# Designing a minibinder against an Acidobacteriota toxin

The target was a toxin from Acidobacteriota, possibly a single domain of it.

Target sequence: MAKYIITAQAEKDIDEILIYIATDNLDAALVFNNRLTDLFEMLADNTQAGRERPELKEELRSFPEDNYLIFYRLWGGKVAIVRVLYAARDLDELFA

The site was mostly helical, with a loop near the N-terminus. It combined nonpolar residues, including I19, L26 and L30, with acidic ones, including E11, D15 and D27.

The starting binder had 75 residues and three helices: NNEEEEDEGESDYERIKREIQEAKKREKYYDWEKKEMLQRLLIIAEGLRKGMSTSEILEELEKFYEEARKARAAQ

This is the structural model for those sequences.
Amino acid sequence: MAKYIITAQAEKDIDEILIYIATDNLDAALVFNNRLTDLFEMLADNTQAGRERPELKEELRSFPEDNYLIFYRLWGGKVAIVRVLYAARDLDELFA
Amino acid sequence: NNEEEEDEGESDYERIKREIQEAKKREKYYDWEKKEMLQRLLIIAEGLRKGMSTSEILEELEKFYEEARKARAAQ
């Protein structure tokens, strides 16, 4: 059984990041991919680890990784990864 | 000469491809999310090796996701 799910938008977020990194260094992209996988498993096991973000959306949490923020929420008892965004980005427009 | 392909002279792409295949076997990744994350990196690496643009690589990934959703829905 899957411990977490990744939404379609989060999949696209991750793809764009991985392509960006891999264009520069394929080994770095592999390392980042592995770190994301480990992080998602940790969040699935520790659902309250992330900071609550009610100013953006109800039940949304965020957790930092390098220059990115992982946004997730609980859905059907599982963690759903909803976005992976560059941390300095203007978030209000994305969750309006 | 042309026996087993040895490691010497192996490109970064070929090494990464092998590492991903070994990780799938060693870790016994059975859930779809982990397998999908490893497969997407392989698709990206192959696209970059072929000189594909970002848009072209994203199209290949979209095809992969369609197949993955179809496989999950068939359960």

Each candidate was made from the best design so far, the incumbent, and compared with it. All mutations were in the binder. Structures and binding effects alike were computed, not measured, and may be mistaken.

## L41→F

L41, in helix 2, lay against target A29 and L30. With phenylalanine, computed binding went up, and the mutation was kept. The ring also reached target L26 and N33, probably covering this largely nonpolar patch more fully.

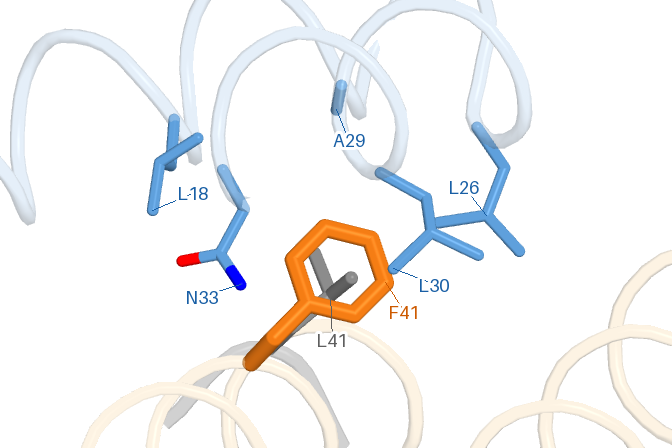
L41→F near target L26, A29, L30 and N33, with the old side chain gray, the new one orange and target residues blue. Throughout, dashed lines are the polar contacts of just the one model drawn; some don't hold up in repeat predictions, and the text doesn't count them.

## D12→E

D12, in helix 1, sat near the like charge of target D27. Glutamate left computed binding essentially unchanged and was not kept. The longer side chain still placed one acid beside another.

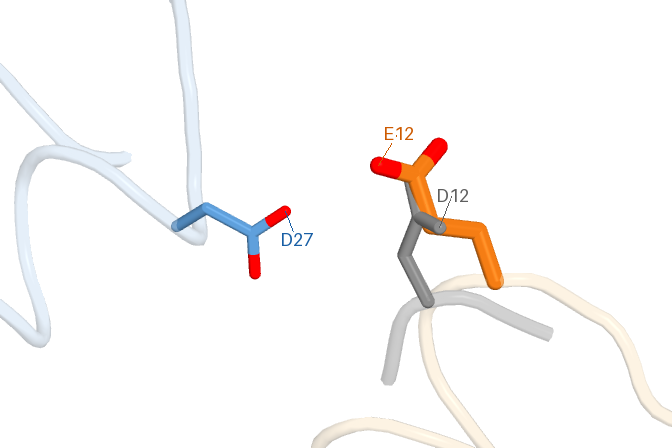
D12→E beside target D27.

## Y65→R

Y65, in helix 3, touched target E11 and hydrogen-bonded to D15. Arginine was predicted to stabilize the complex and joined the incumbent. It touched target A8 and formed salt bridges with E11 and D15, suggesting that positive charge suited this acidic patch better than a hydroxyl.

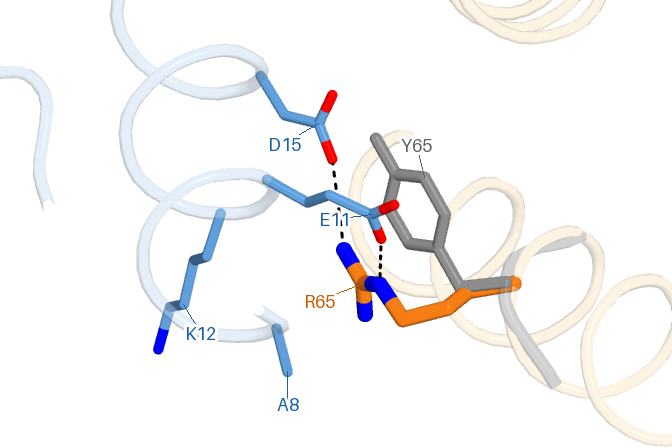
Y65→R with target A8, E11, K12 and D15.

## D31→N

Loop residue D31 lay near target E41, another acid. The mutation was computed to be neutral, so D31 stayed. Asparagine replaced the like-charge pairing with a hydrogen bond, apparently to little benefit.

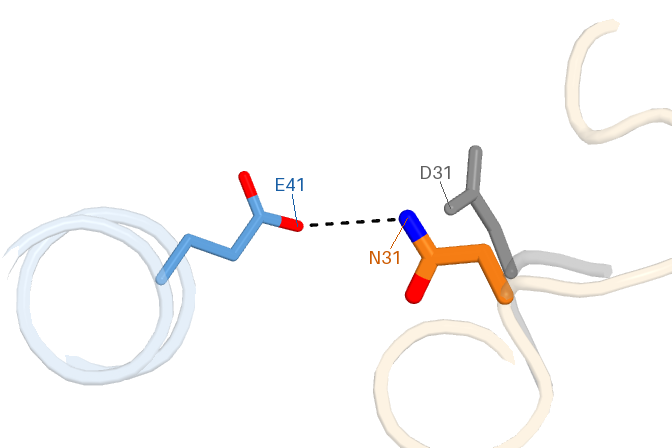
D31→N beside target E41.

## I16→M, K34→R, F41→D and L48→M

Binder I16 touched target L26, D27 and L30, while K34 paired with target E41. F41 covered the patch around target L30, and L48 met A22. The set was computed to be unfavorable and was dropped.

R34 and M48 added contacts, but M16 lost its hold and D41 gave up target L26 and A29. Charge on a nonpolar patch was a plausible cost, though not an isolated one.

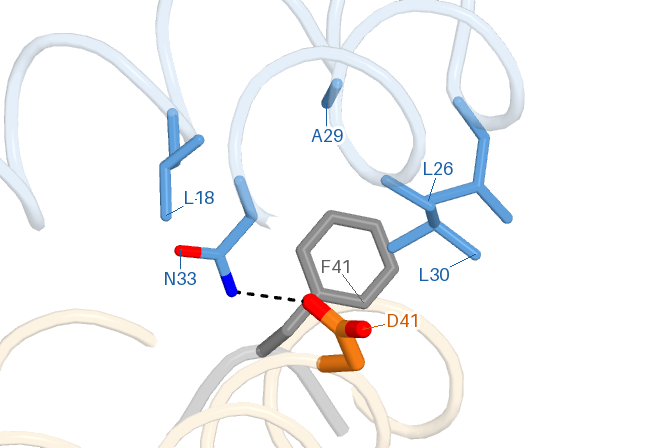
F41→D among target L18, L26, A29, L30 and N33.

## R15→H and L61→M

Binder R15 formed a salt bridge with target D27, and L61 rested on target D15. Computed binding fell sharply, and the incumbent stood. M61 kept its contact, whereas the shorter, mostly uncharged H15 had no steady partner, making the lost bridge the likelier cause.

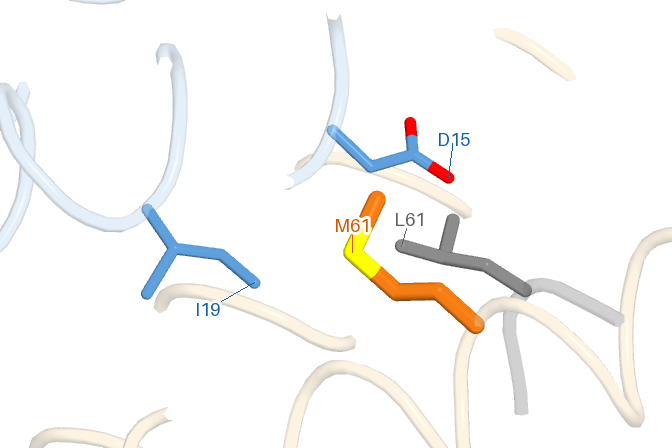
L61→M near target D15 and I19.

## E19→D, M37→L, I44→F and R65→D

Binder E19 grazed target L30, M37 touched I6, I44 lay on L18 and I19, and R65 bridged E11 and D15. This combination was predicted to destabilize the complex severely and was discarded. No reliable binding arrangement emerged. An aspartate facing the acidic patch may have been repelled, but the other mutations could also have contributed.

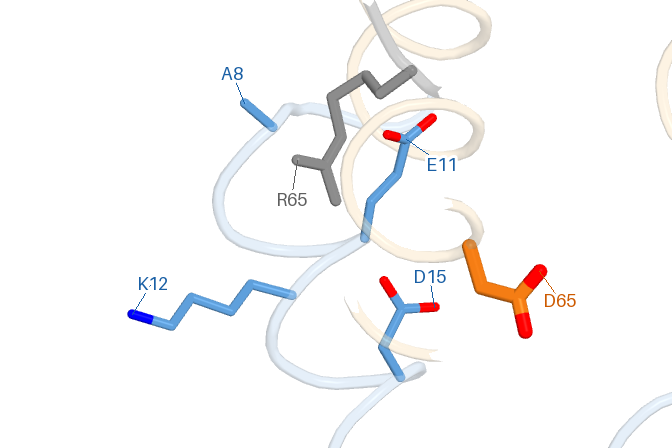
R65→D near target A8, E11, K12 and D15, with the variant laid onto the earlier design's pose.

## D31→N, L38→Y and A45→I

D31 still neighbored target E41. In helix 2, L38 brushed target L30, N33 and N34, and A45 touched L26. Together the mutations were computed to be favorable, and all were carried forward.

I45 offered target L26 more nonpolar surface, Y38 made only glancing contact, and N31 had no steady partner. Binder Y30 and E33 gained hydrogen bonds to the target loop's backbone. D31→N had been neutral alone, but the credit could not be assigned.

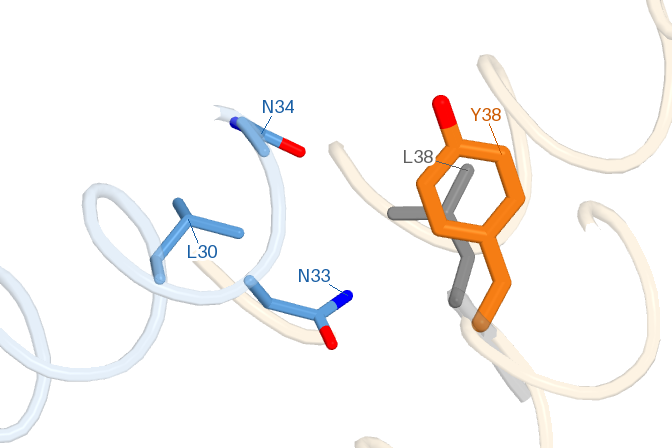
L38→Y near target L30, N33 and N34.

## I45→K

I45 rested against target L26. Lysine was strongly unfavorable in the computation, so isoleucine remained. K45 still touched L26, but binder I16 lost that contact and R15 lost its bridge to target D27. A charge against this leucine probably unsettled the neighboring interface.

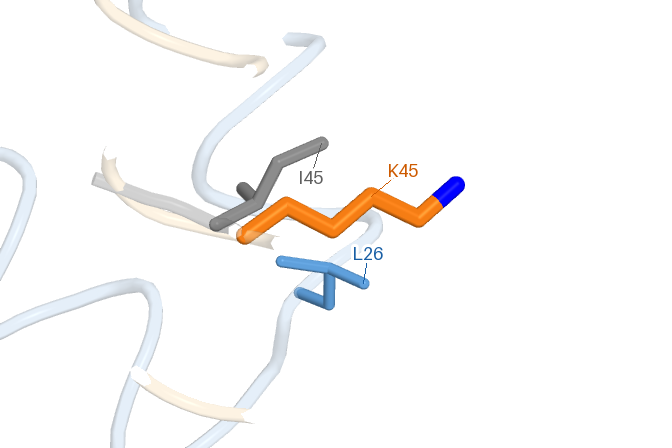
I45→K against target L26.

## D12→Y, W32→Y and M37→N

Binder D12 lay near target D27, W32 grazed A2, and M37 contacted I6, T37 and F40. Computed binding dropped steeply, and none was kept. Neither tyrosine found a steady partner, and N37 merely brushed target N33. Losing methionine's nonpolar reach may have mattered most.

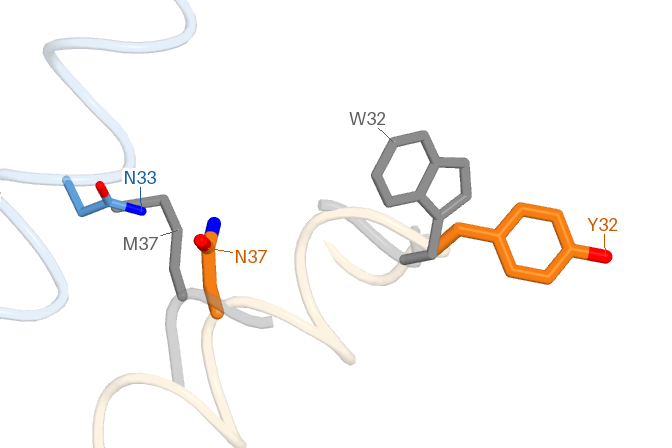
M37→N and W32→Y with target N33, the old binder laid onto the new pose.

## I16→V and K24→I

In helix 1, I16 touched target L26, D27 and L30, while K24 had no steady target contact. The pair was predicted to stabilize the complex and became part of the incumbent.

V16 retained both leucines without touching D27, and I24 stayed out of contact. Binder Y38 gained a hydrogen bond to target N34. Valine may have fitted more neatly, but the two mutations were not separated.

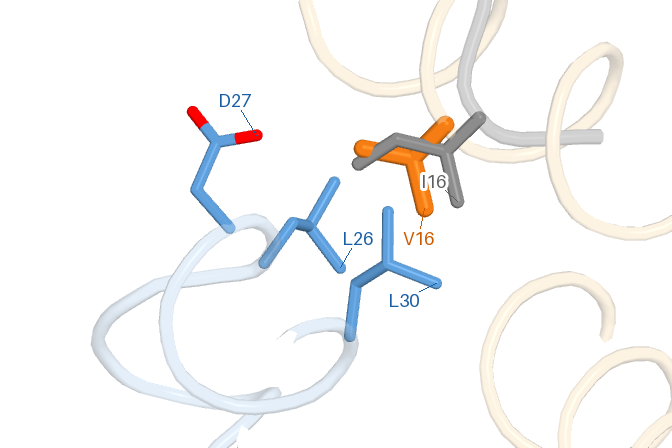
I16→V with target L26, D27 and L30.

## E33→L and M37→A

Binder E33 lay along target Y4, I5 and I6, hydrogen-bonding to the I6 backbone, though near the like charge of E11. M37 touched target I6, L36, T37 and F40. Computed binding went down, and both were rejected.

L33 touched target A2 and Y4 but could not make the hydrogen bond. Alanine was probably too short to replace methionine's packing.

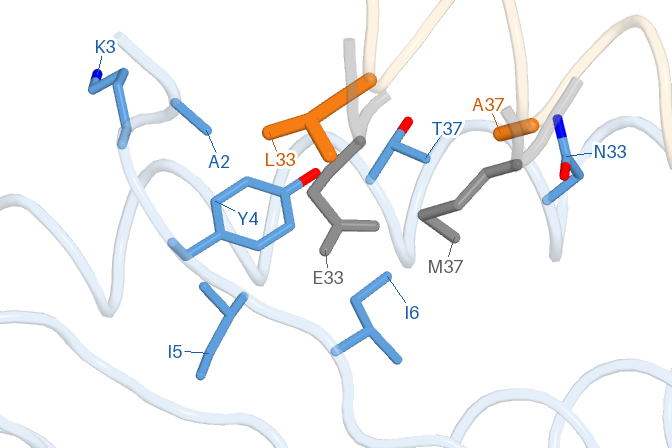
E33→L and M37→A near target Y4, I6, N33 and T37.

## E19→L, Y38→A, R40→Q and E59→A

Binder E19 touched target L30, Y38 hydrogen-bonded to N34, and R40 bridged E11 and D15. E59 had no steady partner. The group was predicted to destabilize the complex and was set aside.

L19, Q40 and A59 made no steady contact, and A38 only grazed target N33. The lost salt bridges and hydrogen bond were plausible causes.

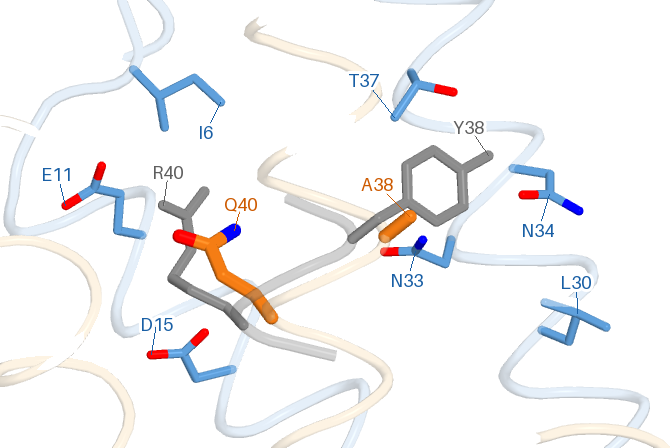
Y38→A and R40→Q near target E11, D15, N34 and T37.

## E33→L

E33 still lay along the target loop, bonded to the I6 backbone. Alone, leucine was computed to be unfavorable and was not adopted. It touched only target Y4, so escaping the charge of target E11 apparently did not repay the lost packing and hydrogen bond.

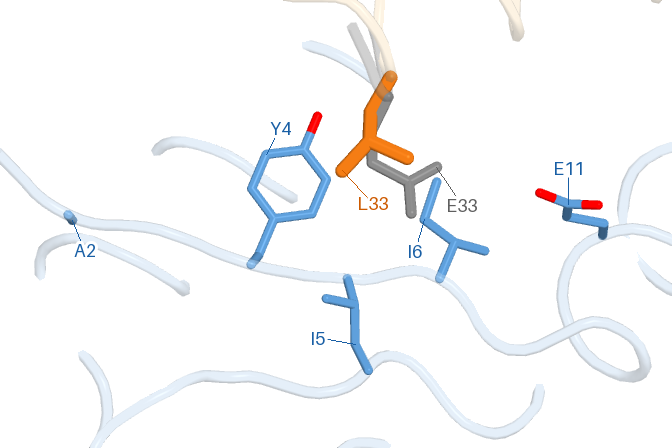
E33→L with target A2, Y4, I5, I6 and E11.

## T54→V

T54, in helix 3, touched target I19. Computed binding held about level, and the incumbent was retained. Valine, similar in shape, made the same contact, suggesting that the hydroxyl mattered little.

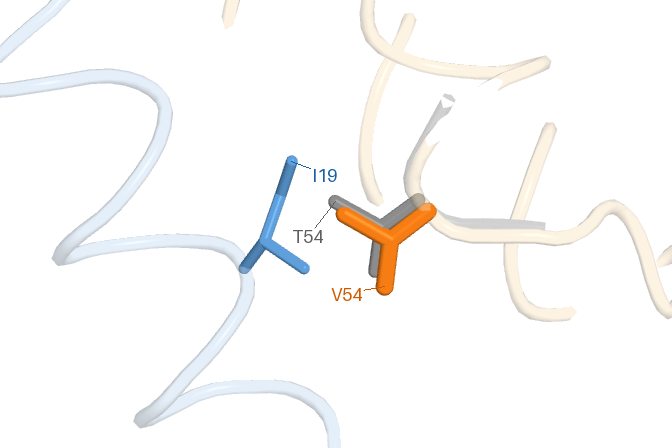
T54→V against target I19.

## Y13→I and W32→M

Binder Y13 touched target L26, and W32 lay on M1 and A2. Replacing both lowered computed binding, so the aromatics stayed. I13 still met L26, but M32 lost contact and binder E33 lost its backbone hydrogen bond. Tryptophan may have helped seat the target's N-terminus.

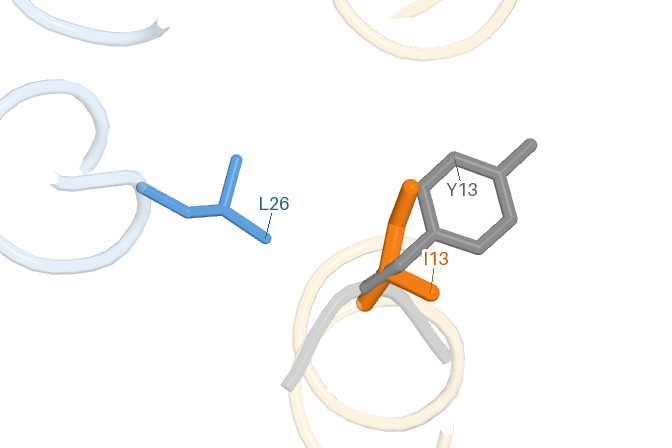
Y13→I beside target L26.

## D12→T, Y30→G, E33→L and T54→V

Binder D12 neighbored target D27, loop residue Y30 grazed M1, E33 held the target loop, and T54 touched I19. The combination was computed to be favorable and became the incumbent.

T12 removed a like-charge pairing and touched target L26. G30 made no steady contact, V54 stayed on target I19, and L33 now reached A2, Y4 and I6. Since E33→L alone had lowered computed binding and T54→V had been neutral, context evidently mattered. Glycine's flexibility might have helped leucine settle, but this was not tested separately.

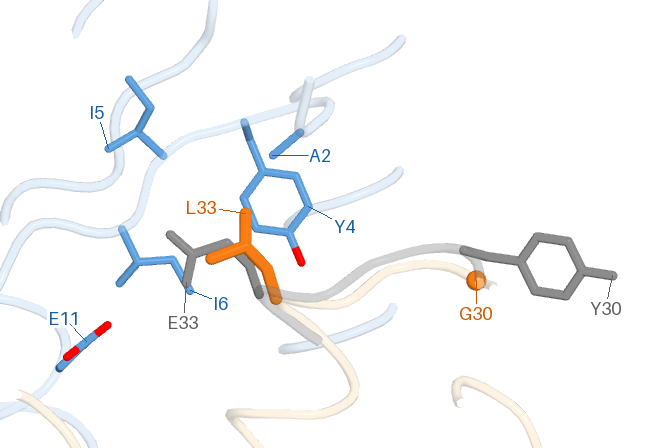
E33→L and Y30→G near target A2, Y4, I6 and E11.

## V16→N

V16 sat against target L26 and L30. Asparagine was predicted to destabilize the complex, and valine was kept. N16 preserved both contacts and added a hydrogen bond to target D27, which perhaps failed to repay the cost of shielding a polar amide from water.

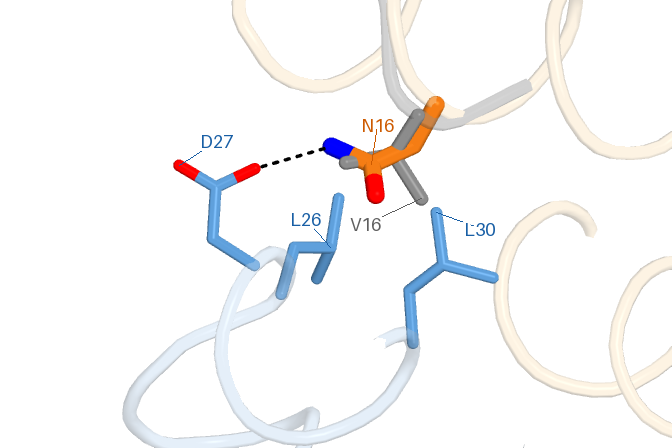
V16→N with target L26, D27 and L30.

## The final design and the target's preferences

The best design was the candidate that introduced D12→T, Y30→G, E33→L and T54→V. Its computed binding was far above that of the start, with a confidently predicted interface.

Final sequence: NNEEEEDEGESTYERVKREIQEAIKREKYGNWLKKEMYQRFLIIIEGLRKGMSVSEILEELEKFREEARKARAAQ

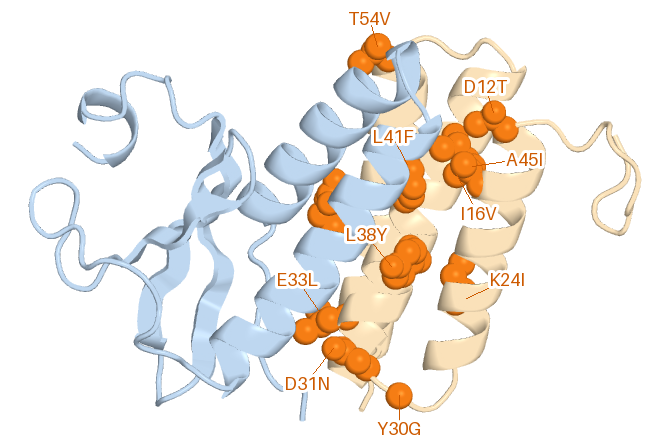
The final complex, with the target pale blue, the binder pale orange and side chains differing from the start as orange spheres.

The predictions favored nonpolar cover for the target surface around L26 and L30: phenylalanine at binder position 41, isoleucine at 45 and valine at 16. Binder I44, V54, I57 and L58 surrounded target I19, while the long M37 reached target I6, L36 and F40. The target's acids were best met by arginines, with binder R40 and R65 facing E11 and D15, and R15 facing D27. Of these choices, F41 and R65 had the clearest support, each having raised computed binding alone.

At the target's N-terminal loop, the predictions favored keeping binder W32, and accepted leucine at 33 only alongside other mutations. They argued against lysine at 45 and asparagine at 16, even with an extra hydrogen bond. Less directly, they warned against acids at 41 or 65, short side chains at 37, and giving up the arginine salt bridges.